Design review: a nanobody against a bacterial peptidyl-prolyl cis-trans isomerase

The binder covers a strand-rich face of a bacterial peptidyl-prolyl cis-trans isomerase, an enzyme that interconverts the cis and trans forms of peptide bonds preceding proline. That face combines greasy side chains, an acidic patch and stretches of exposed backbone. All structures and binding outcomes here were computed, not measured.

Target sequence: MEIGPNTIVTMDYTLRLDSGEVVDSSDGNDPLVFQFGQGQIIPGLERELTGLKVGDQKEVRVAPDEAYGSREPRAVHQIPLDRFPEDITPAVGLRLTVQGPQGEEVPFTIAGISDGRATLDFNHPLAGENLTFSVTVQDVRPALGGRIILPGEE
Starting nanobody sequence: QVQLQESGGGLVQAGGSLRLSCAASGSTLLINGMGWYRQAPGKEREFVAGILRDGSTAYADSVKGRFTISRDNAKNTVYLQMNSLKPEDTAVYYCAVVRLDRRLVSKDPPEATIYWGQGTQVTVSS

The two are predicted to dock like this:
């Protein structure tokens, strides 16, 4: 069975940046399981998995436009530290959310703390990065309710 | 889960130098930031220095020009070089590591968890 619409995919992967740094991996965790075509993984990776079968290995390179976008300098702001809830200790690298104009939760990273202020970065942590995935397909099976069984068949 | 091992604290005279290190082990992929915090007796824990994965750094005003933070991503270790130490720098210094709690391959925005070290005493005598 090939990866494509109406499939559930199980895969091992390693994600590297151009620096060679490994930033995400299934090693030491369960394999990634996702349903194809449901937007559960970044689109540039999902497209390149189409047609792969169990046991296939592939190295997939994804440019920022098909991953987490280019880095936007205007998405960086400063706020006073007293704006944080009392039960949160601001820390460099911490991710929190704020309510956007339409009521949506908008995530950010605390990029700095100085002079009673925090620097908030609304870019994704990997914005602007080229991504290299090393993938091994472990299982491919039909999604639930994707098959019609004729009378008299199993 | 992340385990932190701090070292490098001790007693030093004013004007001296110390270098703190903090090695992270366990589930060390997905670290978004690392940093140093300190707590003097009777005071609240305060930010000293922080560093993101991309090497961007931030410092508290009280230590700018005297302290330098760096990290070795391959070793998951953060360092704090403390020069021109003052009695006011006397505190327990804590390493903190912020780990993303969601795989980066996922389209969903990642959240984060802070892990704290046990602290190392730095004492600067007059």
């Amino acid at each position: 069975m090939e990866i494509g619409p109406n499939t559930i995919v199980t895969m091992d992967y390693t994600l590297r940046l151009d620096s060679g740094e490994v930033v995400d991996s299934s090693d030491g965790n369960d394999p990634l399981v996702f349903q194809f075509g449901q937007g559960q993984i970044i689109p540039g990776l999902e497209r390149e998995l189409t047609g792969l079968k169990v046991g296939d290995q592939k190295e997939v390179r994804v440019a920022p436009d098909e991953a987490y976008g280019s880095r936007e300098p205007r998405a960086v702001h400063q706020i006073p530290l007293d704006r944080f809830p009392e039960d949160i200790t601001p820390a460099v690298g911490l991710r929190l959310t704020v309510q956007g104009p339409q009521g949506e939760e908008v995530p950010f990273t605390i990029a700095g703390i100085s002079d009673g202020r925090a620097t908030l970065d609304f870019n994704h942590p990997l914005a602007g990065e080229n991504l290299t995935f090393s993938v091994t397909v472990q299982d491919v099976r039909p999604a639930l309710g994707g098959r019609i069984i004729l009378p008299g068949e199993e | 889960q992340v385990q932190l091992q701090e070292s490098g604290g001790g007693l030093v005279q004013a004007g001296g130098s110390l270098r703190l290190s903090c090695a992270a082990s366990g589930s060390t992929l997905l670290i978004n930031g690392m940093g140093w915090y300190r707590q003097a007796p009777g005071k609240e824990r305060e930010f000293v220095a922080g560093i993101l994965r991309d090497g961007s750094t931030a410092y508290a005003d009280s230590v700018k020009g005297r302290f330098t933070i760096s990290r070795d991503n391959a070793k998951n270790t953060v360092y704090l070089q403390m020069n021109s130490l003052k009695p006011e720098d006397t505190a327990v210094y804590y390493c903190a590591v912020v780990r993303l709690d969601r795989r980066l391959v996922s389209k969903d925005p990642p959240e984060a968890t802070i892990y704290w070290g046990q602290g190392t005493q730095v004492t600067v005598s007059s």

In the starting model, CDR3 did most of the work. Binder Val105 sat among target Tyr13, Leu32, Ile41 and Phe133, while binder Leu104 lay against target Val23, Asp24 and Leu126. Binder Arg103 reached the backbone of target Asp30. In CDR2, binder Arg53 formed a salt bridge with target Glu21, and binder Leu52 met target Val92 and Ala111. CDR1 lay along target residues 22 to 25 and Gly93. This was the first working design.

1. The first candidate carried S106T + A112S, both in CDR3, and was predicted to be beneficial for binding to the target. Residue 106 kept its backbone hydrogen bond to target Tyr68. At 112, alanine had only packed on target Arg95; serine kept that contact and added a side-chain hydrogen bond to the Arg95 backbone. The added polar group probably helped, though the pair was not separated. Both substitutions were carried forward.

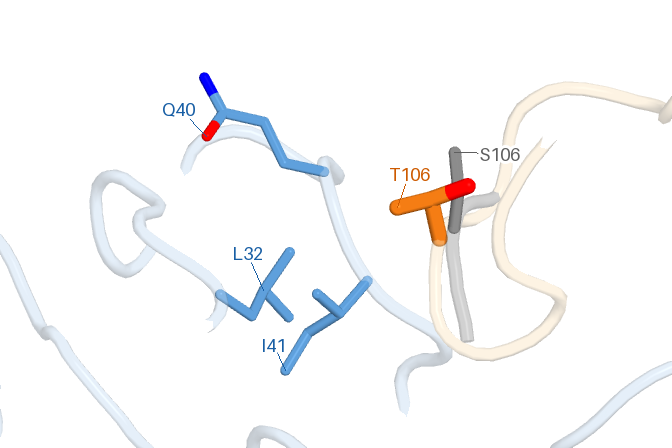
Close-up of S106T, old side chain gray and new one orange, with target Leu32, Gln40 and Ile41 in blue. The close-ups each come from a single predicted structure, whose polar contacts are dashed; the discussion ignores those that don't recur across predictions.

2. G33W in CDR1 + I114V in CDR3 was predicted to lower binding by a large margin. Gly33 had lain close to target Val92 and Gly93 with little real contact, and Ile114 had only grazed target Ala91 and Leu94. The variant gave no reliable bound model, so there were no new contacts to read. A bulky indole in place of a bare glycine may simply not have fitted. The working design was kept.

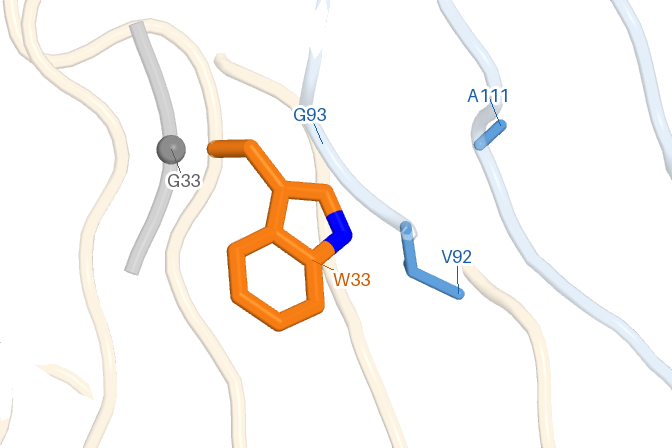
Close-up of G33W, with target Val92, Gly93 and Ala111 drawn.

3. Under L30K in CDR1 + D108E in CDR3, interaction with the target was expected to be favoured. Leu30 had rested on target Asp24; Lys30 did the same and added a salt bridge to it. Residue 108 had no lasting target contact before or after. Opposite charges offer a likely reason for the gain, although D108E was never tested apart. Both substitutions joined the working design.

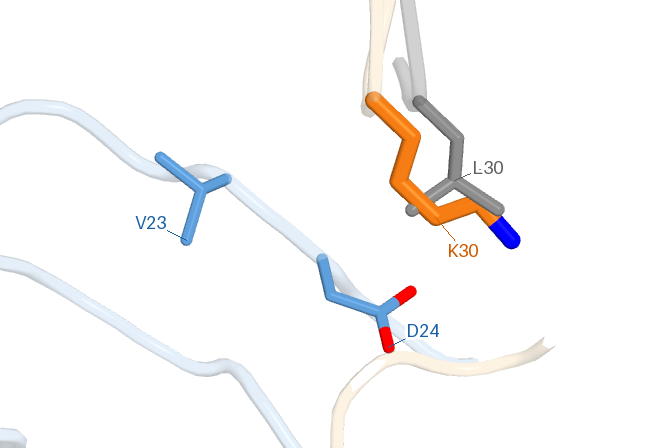
Close-up of L30K, with target Val23 and Asp24 drawn.

4. Predicted affinity after V98A, in CDR3, stood above that of the working design. Both valine and alanine packed on target Gly93 and Leu94, so the local contacts hardly changed. Elsewhere, binder Asn32 gained a hydrogen bond to target Thr109, and Lys30 exchanged its salt bridge for a backbone-to-backbone hydrogen bond with target Val23. The smaller side chain may have let the loop settle more comfortably. V98A was carried forward.

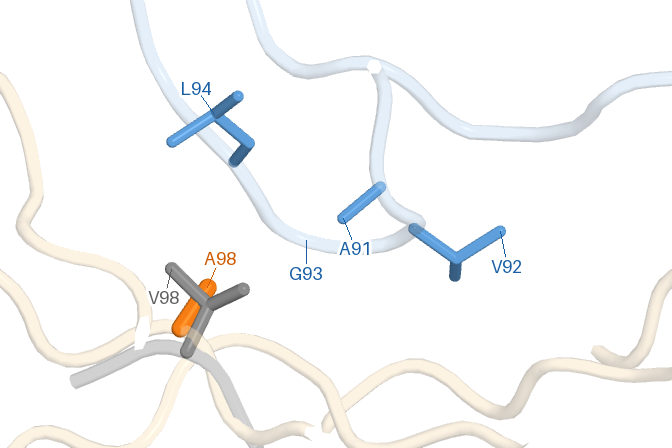
Close-up of V98A, with target Ala91, Val92, Gly93 and Leu94 drawn.

5. Next came A58D, in CDR2, and this binder was predicted to bind about as strongly as the working design. Ala58 had made only glancing contact with target Ala111 and Gly112. Asp58 packed on Gly112 and formed side-chain hydrogen bonds to the Ile113 backbone and to Ser114. However, binder Asp61 lost its own hydrogen bond to Ser114, so gain and loss may have cancelled. The substitution was not adopted.

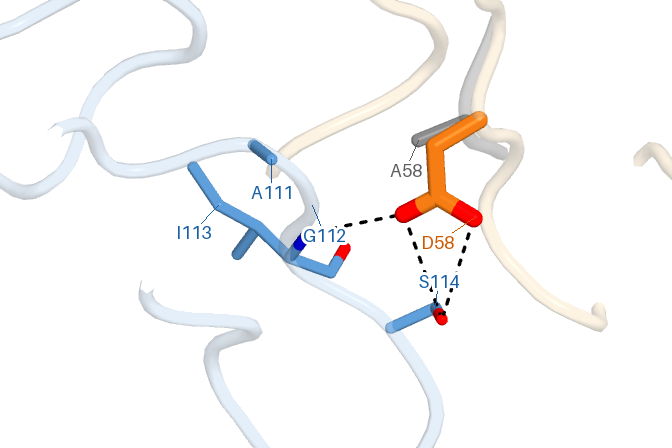
Close-up of A58D, with target Ala111, Gly112, Ile113 and Ser114 drawn.

6. With K30G in CDR1 + E111F in CDR3, the working design was predicted to remain the better binder of the target. Lys30 had hydrogen-bonded through its backbone to target Val23 and packed on Asp24; Gly30 scarcely met Val23. Glu111 had packed on and hydrogen-bonded to target Thr97, whereas Phe111 packed on Leu96 and Thr97 without the hydrogen bond. Lost polar contacts plausibly contributed, but the two changes cannot be told apart. Neither was kept.

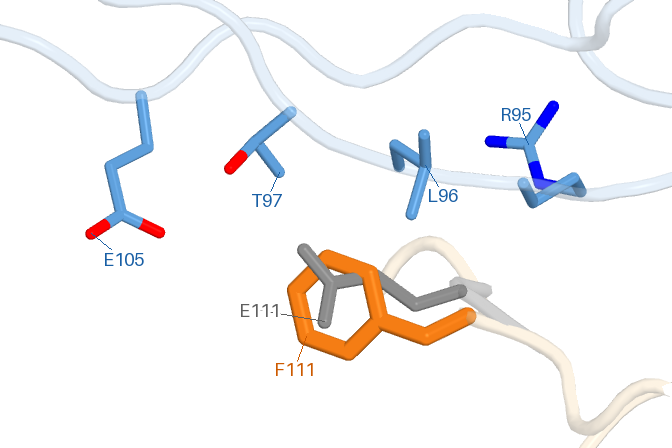
Close-up of E111F, with target Arg95, Leu96, Thr97 and Glu105 drawn.

7. For binding to the target, G33I in CDR1 + P110S in CDR3 was predicted to be harmful, and severely so. Gly33 again started beside target Val92 and Gly93. Pro110 had packed on target His124 and Pro125, with a backbone hydrogen bond to Arg95. No dependable bound model emerged. As with tryptophan, a side chain at 33 may have lacked room, though P110S could share the blame. The working design stood.

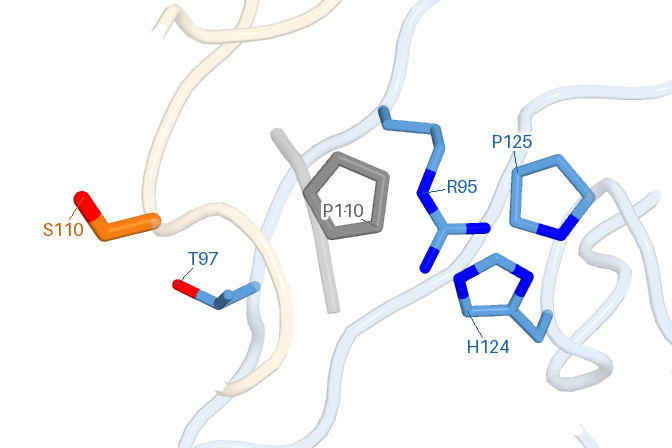
Close-up of P110S, the variant laid onto the earlier design's pose, with target Arg95, Thr97, His124 and Pro125 drawn.

8. L52P in CDR2 + S112G in CDR3 was predicted to lower binding. Leu52 had packed on target Val92 and Ala111; Pro52 kept only Val92. Ser112 had packed on target Arg95 and hydrogen-bonded to it through both backbone and side chain, while Gly112 retained just a light touch. Less greasy surface and fewer polar contacts fit the decline, without showing which substitution mattered more. Both were dropped.

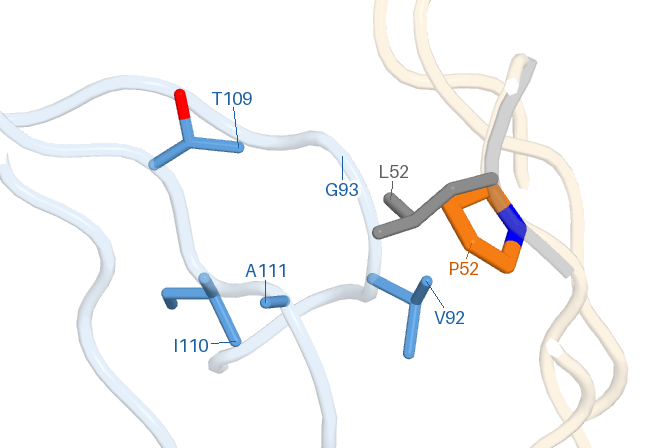
Close-up of L52P, with target Val92, Gly93, Thr109, Ile110 and Ala111 drawn.

9. Under R99M + T106S, both in CDR3, interaction with the target was expected to be strongly disfavoured. Residue 99 made no lasting target contact in either form, and residue 106 kept its backbone hydrogen bond to target Tyr68. Binder Lys30, farther off, lost its contacts with target Val23 and Asp24. The contacts at the substituted positions do not explain so large a drop. The working design was unchanged.

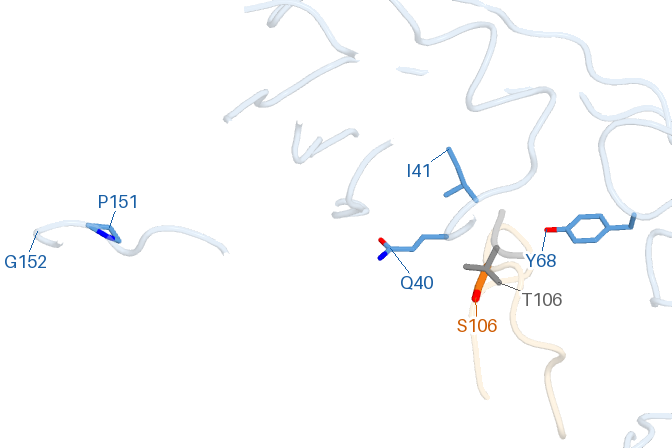
Close-up of T106S, with target Gln40, Ile41, Tyr68, Pro151 and Gly152 drawn.

10. Predicted affinity after R103G, in CDR3, stood below that of the working design. Arg103 had packed on target Tyr13 and Leu32, and its side chain had hydrogen-bonded to the Asp30 backbone. Gly103 made only slight contact with Tyr13 and Asp24. Losing a long, polar side chain is the likely reason, and here no second substitution clouds the reading. Arginine was retained.

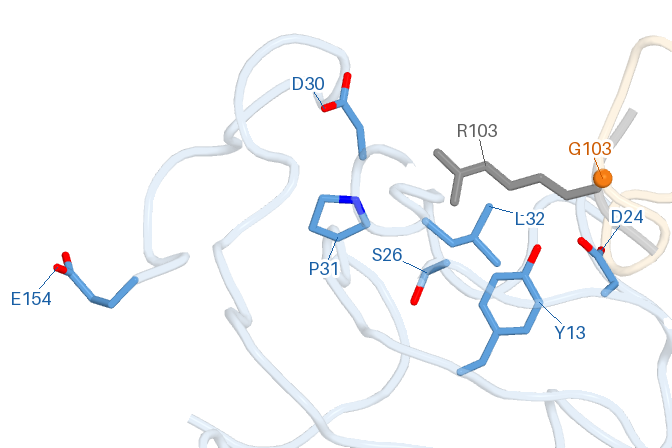
Close-up of R103G, with target Tyr13, Asp24, Ser26, Asp30, Pro31, Leu32 and Glu154 drawn.

11. Also evaluated was L104I, in CDR3; this binder was predicted to bind more weakly than the working design. Leu104 had packed on target Val23, Asp24 and Leu126. Ile104 kept all three, added Leu15 and Tyr68, and gained a backbone hydrogen bond to Tyr68. Its own contacts therefore do not explain the loss. Farther away, binder Lys30 lost its backbone bond to Val23 and Asn32 its bond to Thr109. Leucine stayed.

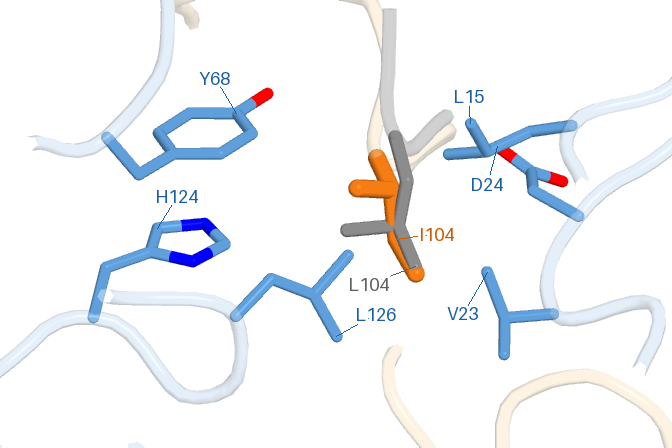
Close-up of L104I, with target Leu15, Val23, Asp24, Tyr68, His124 and Leu126 drawn.

12. Had L52H in CDR2 + S112Y in CDR3 gone ahead, the working design was predicted to be the better binder by a wide margin. Leu52 had packed on target Val92 and Ala111, and Ser112 had bonded closely with the Arg95 backbone. The variant yielded no trustworthy bound model. A polar ring at a greasy contact and a bulky one in a close-fitting spot are both plausible causes. Neither substitution was adopted.

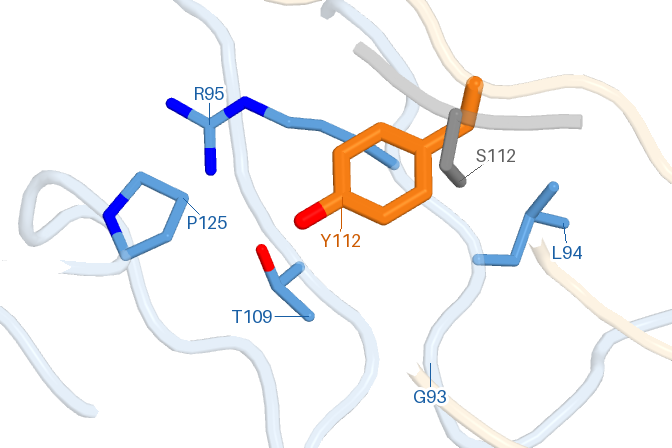
Close-up of S112Y, with target Gly93, Leu94, Arg95, Thr109 and Pro125 drawn.

13. For binding to the target, L104N + P109L, both in CDR3, was predicted to be harmful. Asn104 gained a side-chain hydrogen bond to the target Val23 backbone, but no longer packed on Val23 itself. At 109, proline's contact with target Pro107 gave way to leucine packing on Glu105. Swapping a greasy side chain for a polar one at 104 may have cost more than it returned, though P109L remains entangled. The working design held.

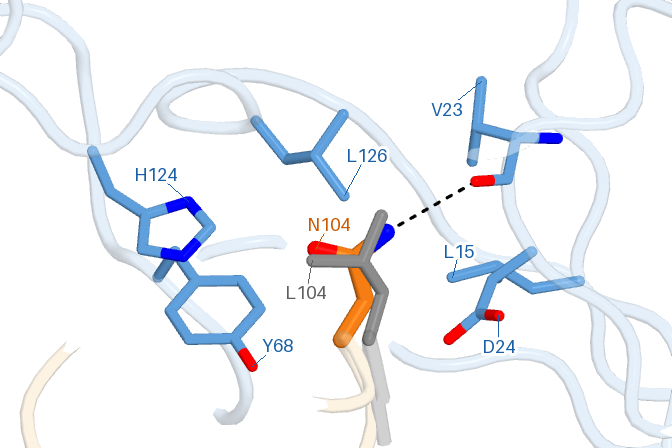
Close-up of L104N, with target Leu15, Val23, Asp24, Tyr68, His124 and Leu126 drawn.

14. R102E, in CDR3, was predicted to keep binding about steady. Neither arginine nor glutamate made a lasting target contact, which fits the small effect even though the charge reversed. Nearby, binder Glu111 lost its contacts with target Thr97, while Pro110 gained packing on Arg95. The substitution was not carried forward.

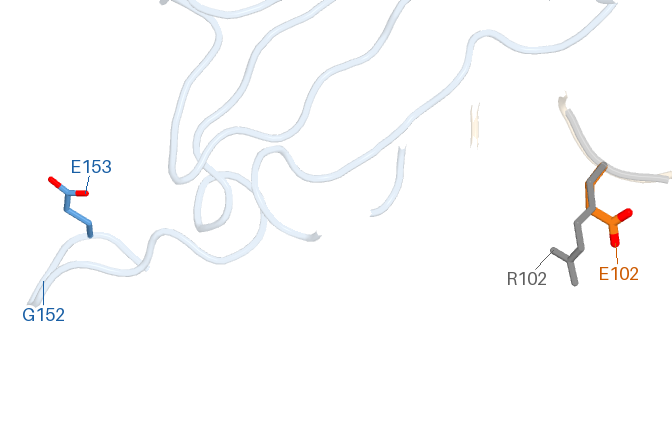
Close-up of R102E, with target Gly152 and Glu153 drawn.

15. Under L29F in CDR1 + V105W in CDR3, interaction with the target was expected to be strongly disfavoured. Phe29 kept leucine's contacts with target Val22, Asp24 and Ser25. Trp105 touched more of the target than Val105 had, adding Met11, Leu15, Asp24 and Leu45, but lost the backbone-to-backbone hydrogen bond with Ile42. Tryptophan was probably too large for a site that valine filled neatly. Both substitutions were set aside.

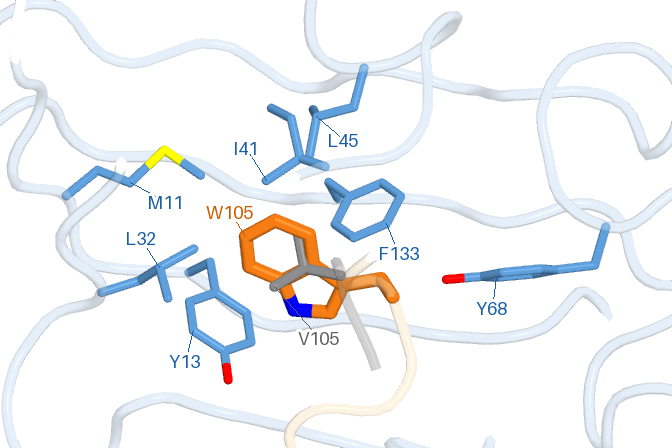
Close-up of V105W, with target Met11, Tyr13, Leu32, Ile41, Leu45, Tyr68 and Phe133 drawn.

16. Predicted affinity after K30Y, in CDR1, stood below that of the working design. Lys30 had packed on target Asp24 and bonded through its backbone to Val23. Tyr30 packed instead on Val23, Pro125 and Leu126, and binder Arg53 lost its salt bridge to target Glu129. Giving up a positive charge beside acidic residues is a reasonable explanation. Lysine was kept.

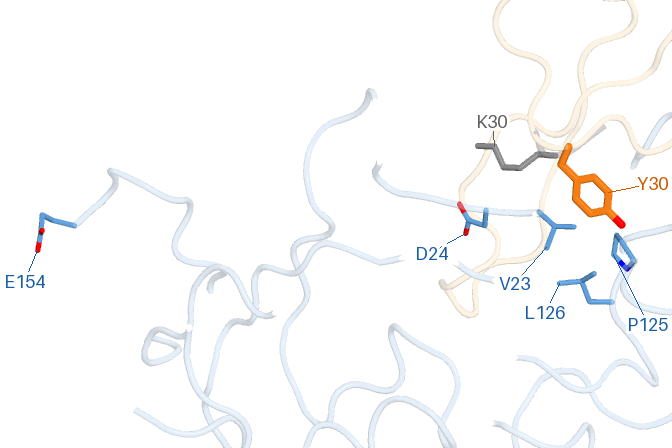
Close-up of K30Y, with target Val23, Asp24, Pro125, Leu126 and Glu154 drawn.

The best design overall was therefore the one reached with V98A, carrying S106T, A112S, L30K, D108E and V98A. It was predicted to bind far better than the starting nanobody.

Final nanobody sequence: QVQLQESGGGLVQAGGSLRLSCAASGSTLKINGMGWYRQAPGKEREFVAGILRDGSTAYADSVKGRFTISRDNAKNTVYLQMNSLKPEDTAVYYCAVARLDRRLVTKEPPESTIYWGQGTQVTVSS

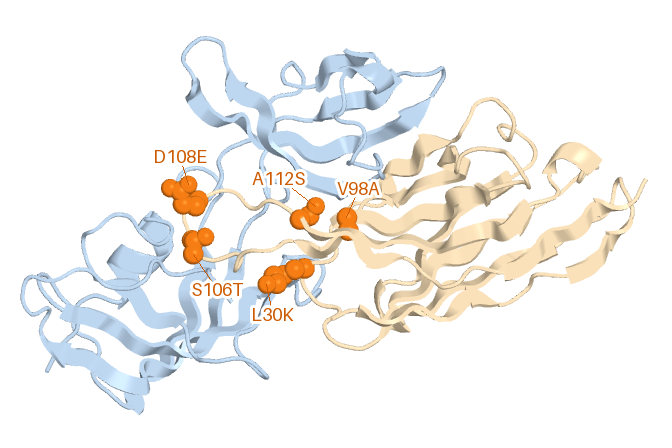
The whole final complex, target pale blue and binder pale orange, with the side chains that differ from the start shown as orange spheres.

What this target wants from a binder, as far as the predictions go, begins with positive charge near its acidic residues. Lysine was favoured at binder position 30, beside target Asp24, over glycine or tyrosine, although the glycine test included a second change. Arg53, paired with target Glu21 and Glu129, was never varied but fits the same pattern.

In CDR3, the predictions favour a long, polar arginine at 103, leucine at 104 and a compact greasy residue such as valine at 105. The case against tryptophan at 105 is shared with L29F. Small residues suit 98 and 112: alanine at 98, and at 112 serine, which can hydrogen-bond to the target Arg95 backbone. In CDR2, leucine at 52 appears to suit target Val92 and Ala111. The evidence at 52 and 112 comes only from paired substitutions.

The predictions advise against adding a side chain at Gly33, where both attempts fared very badly, each alongside another change. Threonine at 106 is best left alone, though its benefit is unexplained. Positions 58 and 102 tolerated a new negative charge without clear gain. Finally, more contacts did not guarantee a better prediction, as L104I showed.